Student: The target is a DUF1844 domain-containing protein from Bdellovibrionales, possibly just one domain of it. Its sequence is MDNQSLPANLSTLIMSLASSATVSMGISPHPETEKTEVNKKMAEFNIDLLLTIKEKTTNNLTQEESKLLDTVISQLQTQFIQI

The starting minibinder, 69 residues long, is SPVTKEELEELAAEAEAVGLGEVFEEFIRSLIRYIDENREGELSDSEIRFFYTTAANIVRSKRRRLRNQ

Predicted complex (target, then binder):
């Protein structure tokens, strides 16, 4: 059991895209370079991927999955308009 | 420096307190299990910090919004 990856589930996908957006917004340092830089195009791209997931999963998520996705999108959009 | 289990446990408690929901909390717990069980897995320390920092930003932003309601 020692070599488990993170589970390949919806929450991991959402958090991966959220992480990329957060780094691109300059809120968190890049995990490889440890530098903090703003790339608005990449931040918007990752937020748009999350919005696409929301559109394509309409009426197909559990309430808790929808709560995660909606919370993540809302927080990232709020932060995005401030950069 | 690597994210510790204690940091993740604290974050999970904060997430519960602000009502982020069970799927979000389970994501944090999956990170805890990964650290606990997998010393040489495919995720580097920086990738785990990548996820931690993102989750922490969401938790702390939610807490700030609740204070300002």
């Amino acid at each position: 059991m020692d070599n488990q990856s993170l589970p390949a589930n919806l929450s991991t996908l959402i958090m991966s895209l959220a992480s990329s957006a957060t780094v691109s917004m300059g809120i968190s340092p890049h995990p490889e370079t440890e530098k903090t830089e703003v790339n608005k195009k990449m931040a918007e791209f990752n937020i748009d991927l999350l919005l696409t997931i929301k559109e394509k999963t309409t009426n197909n998520l559990t309430q808790e999955e929808s709560k995660l996705l909606d919370t993540v999108i809302s927080q990232l959009q709020t932060q995005f308009i401030q950069i | 420096s690597p994210v510790t289990k204690e940091e993740l446990e604290e974050l999970a408690a904060e997430a519960e307190a602000v009502g982020l929901g069970e799927v979000f909390e389970e994501f944090i717990r999956s990170l805890i299990r990964y650290i606990d069980e997998n010393r040489e897995g495919e995720l580097s320390d920086s990738e785990i910090r990548f996820f931690y920092t993102t989750a922490a930003n969401i938790v702390r932003s939610k807490r700030r919004r609740l204070r300002n309601q």

Where does it sit?

Tutor: Its second and third helices lie across a largely helical surface that includes the target's M15, S19 and L68, flanked by the N-terminal loop around L6. All structures and binding effects here are computational predictions, with no experimental measurements behind them.

Student: What do S30->N and N38->L in the binder do?

Tutor: The predicted effect is neutral. Position 30 touches the target's P7 either way. Binder N38 hydrogen-bonds to the backbone of target Q4, whereas leucine, lacking a polar group, rests against N3. Neither substitution is kept.

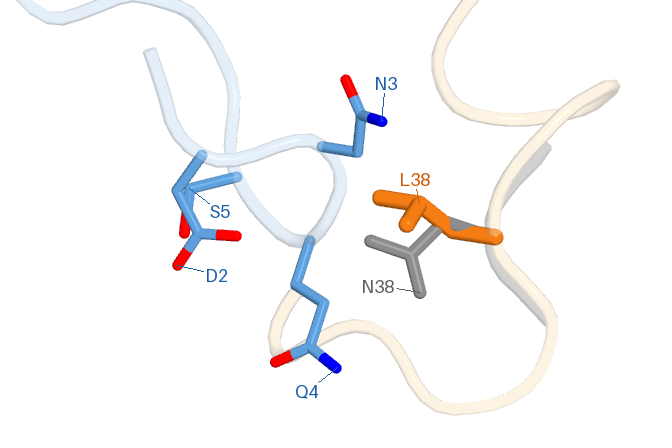
N38->L beside target D2, N3, Q4 and S5, with the old side chain gray, the new one orange and target residues blue. Here and below, any dashes link polar atoms that lie close in one sampled model; the text follows the consensus of the predictions, so the two can differ.

Student: How about F50->P with F51->W?

Tutor: The modelled interaction gets much weaker, with no reliable placement for the binder. Its F50 normally covers target S19, S20, V23 and P31, and its F51 meets L6, M15 and S16. Proline may disrupt the third helix and tryptophan may be too bulky, but their effects cannot be separated.

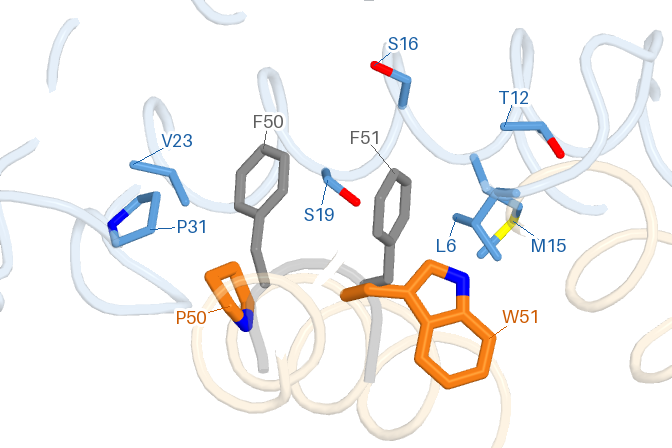
F50->P and F51->W, overlaid on the earlier pose, near target L6, M15, S19 and P31.

Student: And F27->D with E40->K?

Tutor: This design is predicted to bind worse. The binder's F27 lies against target S11, T12 and M15. Aspartate hydrogen-bonds to N9, S11 and T12 but leaves M15, and the binder shifts, losing the backbone bond from its G19 to target K67. Position 40 has no lasting contact either way, so the missing ring is the likelier cause.

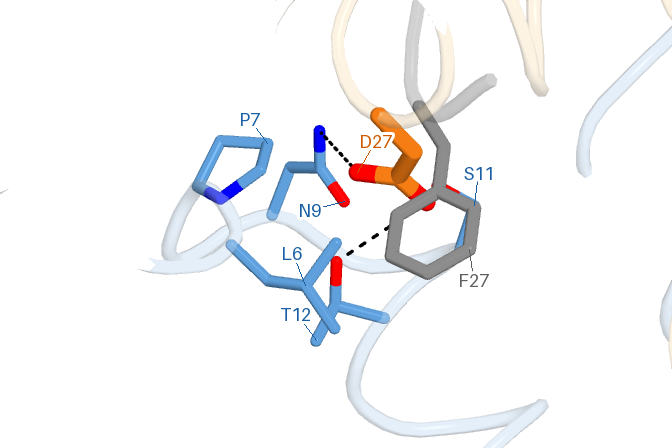
F27->D near target N9, S11 and T12, with the old binder overlaid on the new pose.

Student: What happens with I58->M and S61->I?

Tutor: The predicted effect is positive. In the binder's third helix, I58 contacts target M15. The longer methionine keeps that, reaches V72 and Q75, and makes a backbone hydrogen bond to Q75. Isoleucine at 61 settles against target Q75 and Q79, which serine only grazes. Fuller nonpolar coverage probably explains the pair's gain. Both carry forward in the best design so far.

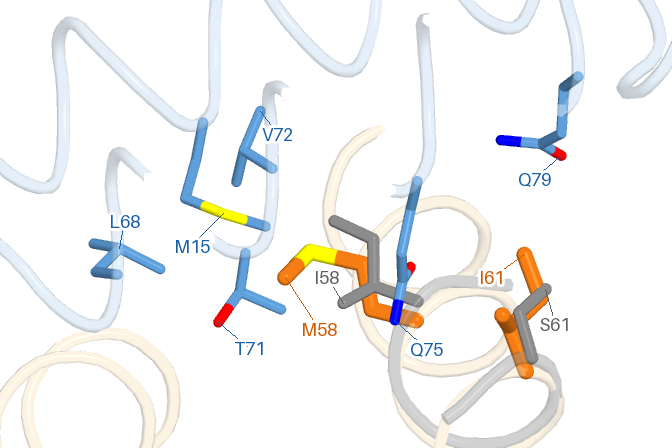
I58->M and S61->I with target M15, V72, Q75 and Q79.

Student: From there, what about E42->P and F50->Q?

Tutor: The modelled interaction stays about the same, so neither is adopted. Proline touches target S5, as glutamate does. Glutamine at 50 retains target S19, V23 and P31, loses S20, and hydrogen-bonds to the S19 backbone. That bond may compensate for the lost ring.

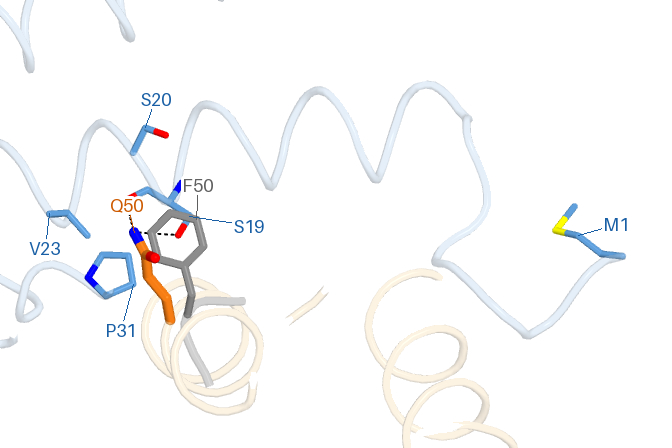
F50->Q among target S19, S20, V23 and P31.

Student: What of Y34->Q with N57->H?

Tutor: The predicted effect is strongly negative, and the binder's position becomes uncertain. Beforehand, its Y34 leans on target S5 and its N57 hydrogen-bonds to Q79. A histidine ring might fit poorly there, but this pair alone cannot show which substitution matters.

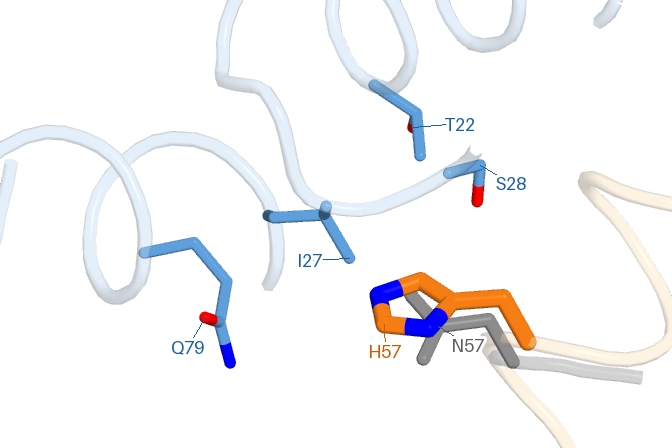
N57->H near target T22, I27, S28 and Q79.

Student: And L20->E with L31->V?

Tutor: The binder is predicted to bind far worse, with no dependable arrangement on the target. Its L20 only brushes target K67 and T71, while its L31 meets L6. Those modest contacts hardly explain the loss, though replacing the leucines could disturb the binder's own core.

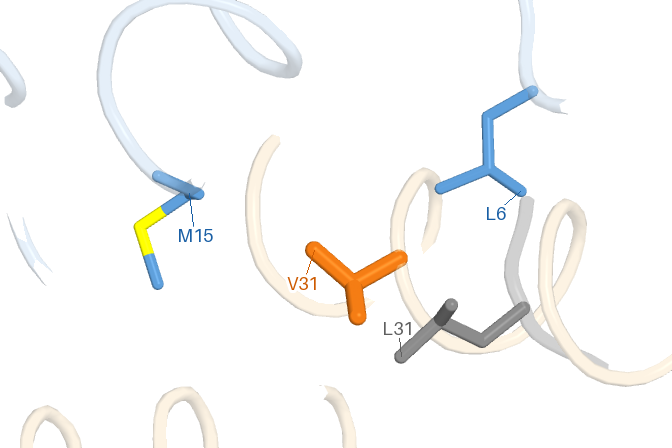
L31->V, overlaid on the earlier pose, beside target L6 and M15.

Student: How do F27->L and I61->S fare?

Tutor: The modelled interaction weakens sharply, leaving no trustworthy complex. Leucine is nonpolar but lacks the broad ring lying over target S11, T12 and M15. Serine restores the short side chain that scarcely reaches Q75 and Q79. Shrinking both probably removes too much contact surface.

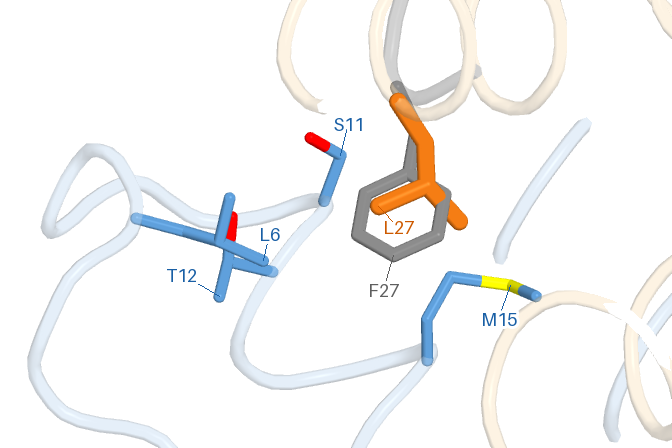
F27->L, overlaid on the earlier pose, near target L6, S11, T12 and M15.

Student: What about L31->I and A55->M?

Tutor: There is a large negative predicted effect. Isoleucine only skims target L6, and methionine gets no better hold on M15 than alanine has. Binder E22 gains a salt bridge to target K67, but the backbone bonds from binder G19 to K67 and from E22 to target E64 disappear. The altered shapes may unsettle how the helices sit.

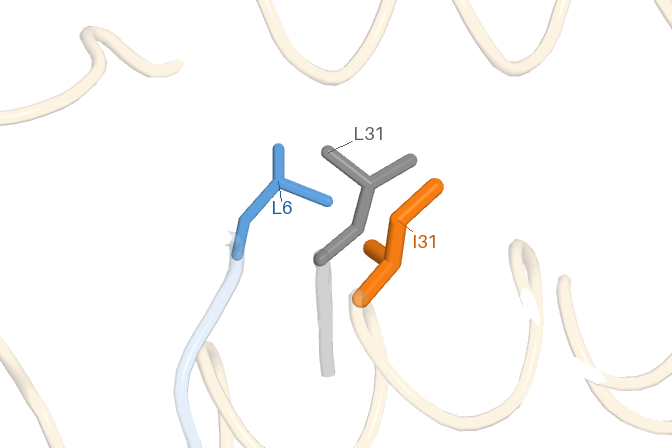
L31->I next to target L6.

Student: And L43->N together with T54->L?

Tutor: This design is predicted to bind much worse, and its placement is unresolved. Binder L43 normally contacts target N3 and L6. Binder T54 fits against M15, A18 and S19, hydrogen-bonding to S19. Leucine there adds bulk and removes the hydroxyl, while asparagine is a poorer partner for L6. Either could be responsible.

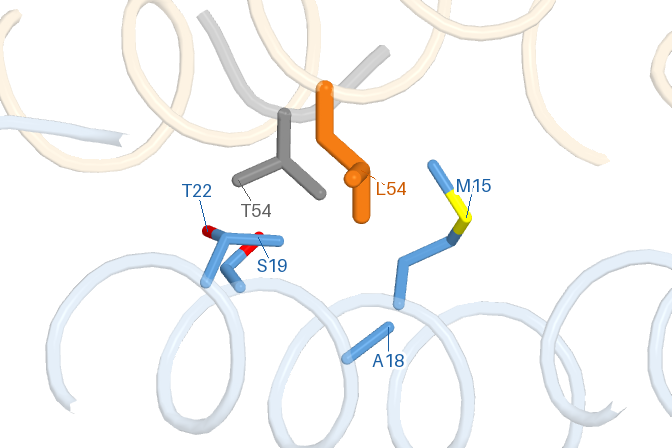
T54->L among target M15, A18, S19 and T22.

Student: What comes of F27->N and R65->E?

Tutor: A much weaker modelled interaction, without a credible binding position. Asparagine removes the ring beside target M15. Binder R65 hydrogen-bonds to target S74 and T78, and glutamate is shorter and oppositely charged. Every replacement of F27 has accompanied a loss, suggesting the ring matters, though none comes alone.

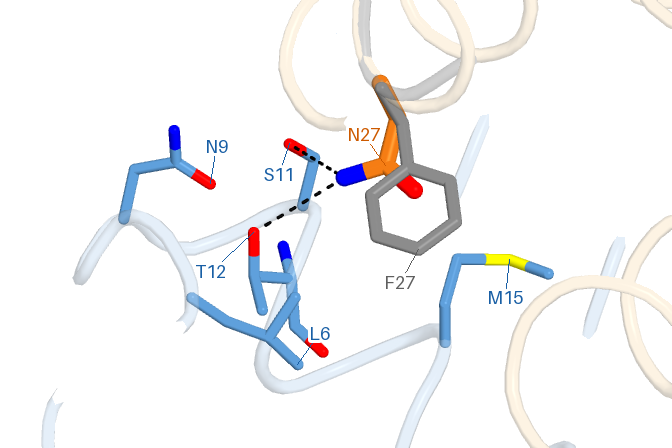
F27->N near target L6, S11, T12 and M15.

Student: How about L43->K with F51->Q?

Tutor: The predicted effect is heavily negative, and the model cannot place the binder with confidence. Both original side chains touch target L6, and binder F51 also reaches M15 and S16. Charged and polar replacements probably suit that greasy patch poorly.

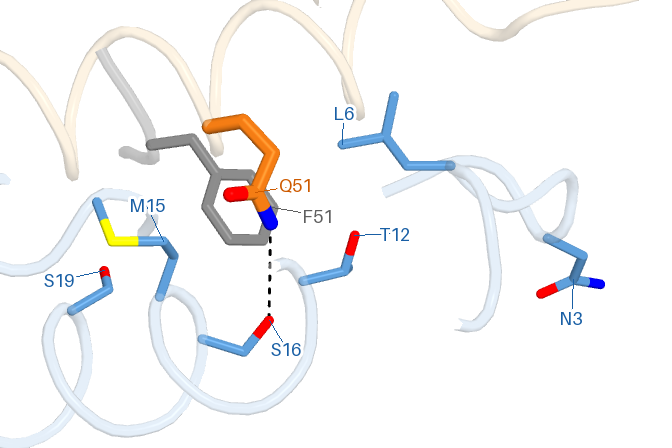
F51->Q near target L6, T12, M15 and S16.

Student: And V23->I with L31->K?

Tutor: The modelled interaction gets far weaker, and no convincing complex emerges. The binder's V23 sits against target E64, E65 and L68, where isoleucine adds a little bulk. Lysine puts a charge where leucine meets target L6. Large losses now accompany valine, isoleucine and lysine at 31, hinting that leucine's shape matters, although each has a partner substitution.

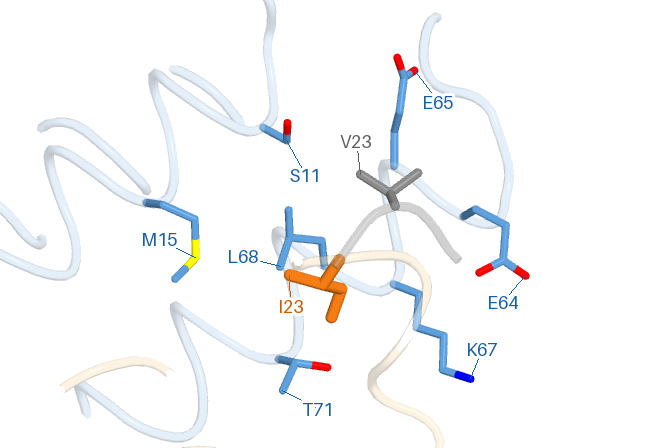
V23->I, overlaid on the earlier pose, beside target E64, E65 and L68.

Student: What do E42->N and N57->L do?

Tutor: This design is predicted to bind about equally well. Position 42 trades contact with target S5 for a hydrogen bond to N3 and a backbone pairing with Q4. Leucine at 57 gives up the bond to target Q79 and lies against T22 and I27. These exchanges seem to balance, and neither is retained.

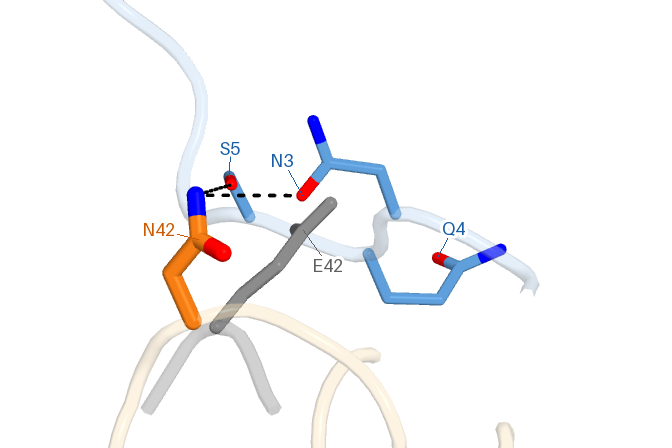
E42->N alongside target N3, Q4 and S5.

Student: What about E47->K and M58->R?

Tutor: The predicted effect is negative, and large. Position 47 loses only a glancing touch with target D2. Arginine at 58 hydrogen-bonds to target T71 and Q75 and still meets V72, but abandons M15, while binder N57 loses its bond to Q79. Polar bonds may be a poor exchange for nonpolar contact here.

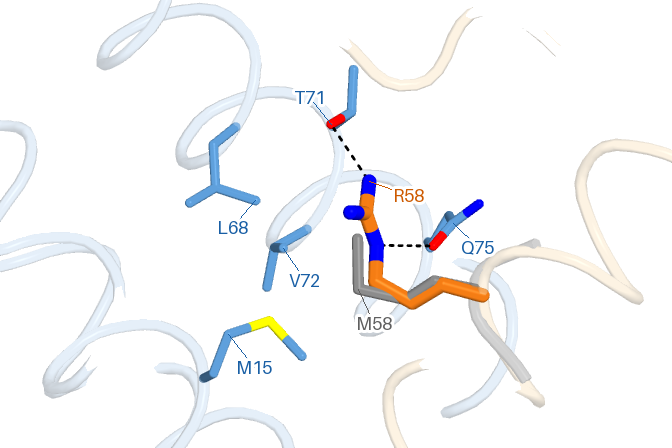
M58->R among target M15, T71, V72 and Q75.

Student: And V23->E with Y34->Q?

Tutor: The modelled interaction gets stronger. The binder's E23 keeps valine's contacts with target E64, E65 and L68 and adds a hydrogen bond to S11, despite the like charge of E65 nearby. Binder Q34 stays against target S5 and bonds to its backbone. These bonds may outweigh the contacts lost between binder F27, L31 and T54 and target S11, L6 and M15, respectively. Both substitutions join the best design so far. Since Y34->Q is tolerated here, suspicion for its earlier result shifts toward N57->H, though the background differs.

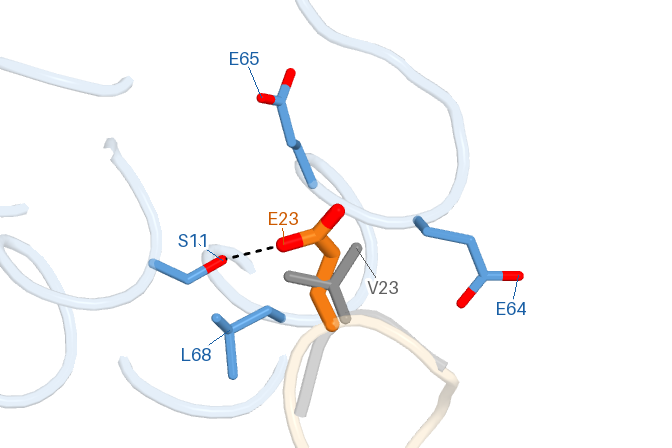
V23->E with target S11, E64, E65 and L68.

Student: On that design, how do T53->L and M58->F fare?

Tutor: The binder is predicted to bind worse. Position 53 moves its contact from target S28 to P29. Phenylalanine at 58 keeps target M15, V72 and Q75 and adds A18 and L76, but the backbone bond to Q75 goes, as does binder F50's contact with S20. The rigid ring may fit less comfortably than flexible methionine, though leucine could share the blame.

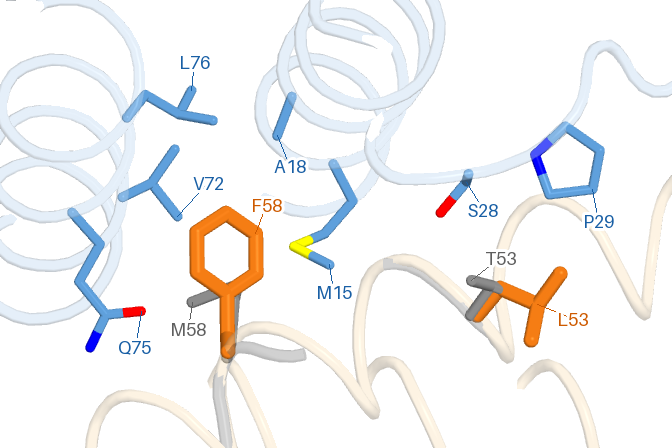
M58->F and T53->L near target M15, S28, P29, V72 and Q75.

Student: And Q34->Y with I61->Q?

Tutor: The predicted effect is negative. Tyrosine touches target Q4 and S5, and binder L31 regains L6, but the hydrogen bond to the S5 backbone disappears. Glutamine at 61 still meets target Q75 and Q79 with a more polar surface. The lost bond, the polarity or both could account for it.

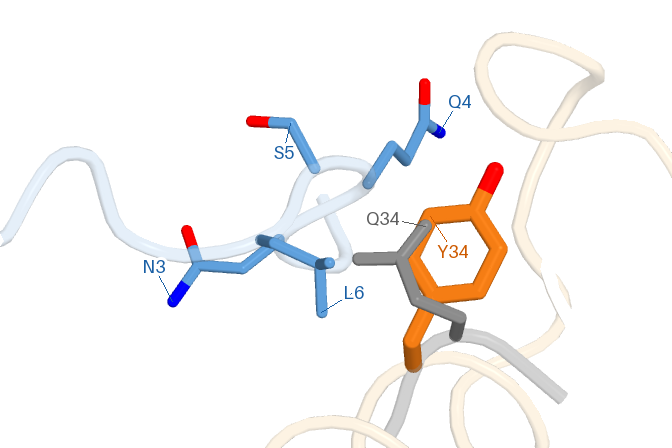
Q34->Y beside target N3, Q4, S5 and L6.

Student: Which design is best overall?

Tutor: The one carrying V23->E, Y34->Q, I58->M and S61->I. It is predicted to bind far better than the start, with a confidently modelled interface. Its sequence is SPVTKEELEELAAEAEAVGLGEEFEEFIRSLIRQIDENREGELSDSEIRFFYTTAANMVRIKRRRLRNQ

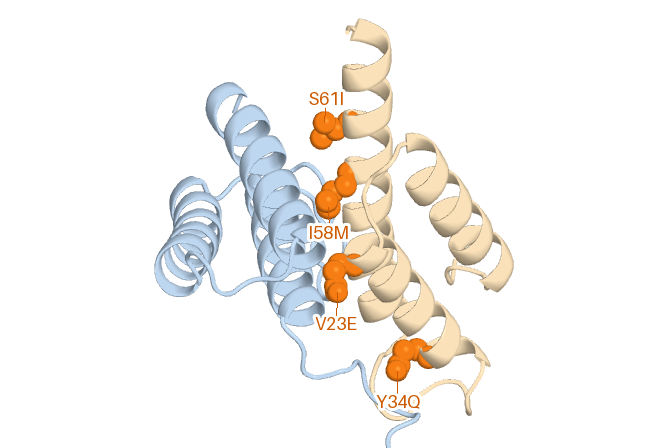
The whole final complex, with the target pale blue, the binder pale orange and side chains that differ from the start as orange spheres.

Student: What does this target want from a binder?

Tutor: The predictions favor nonpolar cover for the target's M15, L6 and L68, supplied by the binder's F24, F27, L43 and F51. They also favor flexible methionine at binder position 58, reaching target M15, V72 and Q75, with isoleucine at 61 against Q75 and Q79.

Around that center, they favor well-placed hydrogen bonds: binder E23 to target S11, Q34 to the S5 backbone, T54 to S19 and R65 to S74 and T78, plus backbone bonds to E64 and K67. Binder positions 30, 38, 42, 50 and 57 accept some alternatives.

The predictions argue against polar or smaller residues at binder positions 27 and 51, polar ones at 43, replacing L31, proline within the third helix, and arginine or a ring at 58. Because substitutions come in pairs, each preference is an inference, but extra contacts do not reliably strengthen the modelled interaction when existing ones are sacrificed.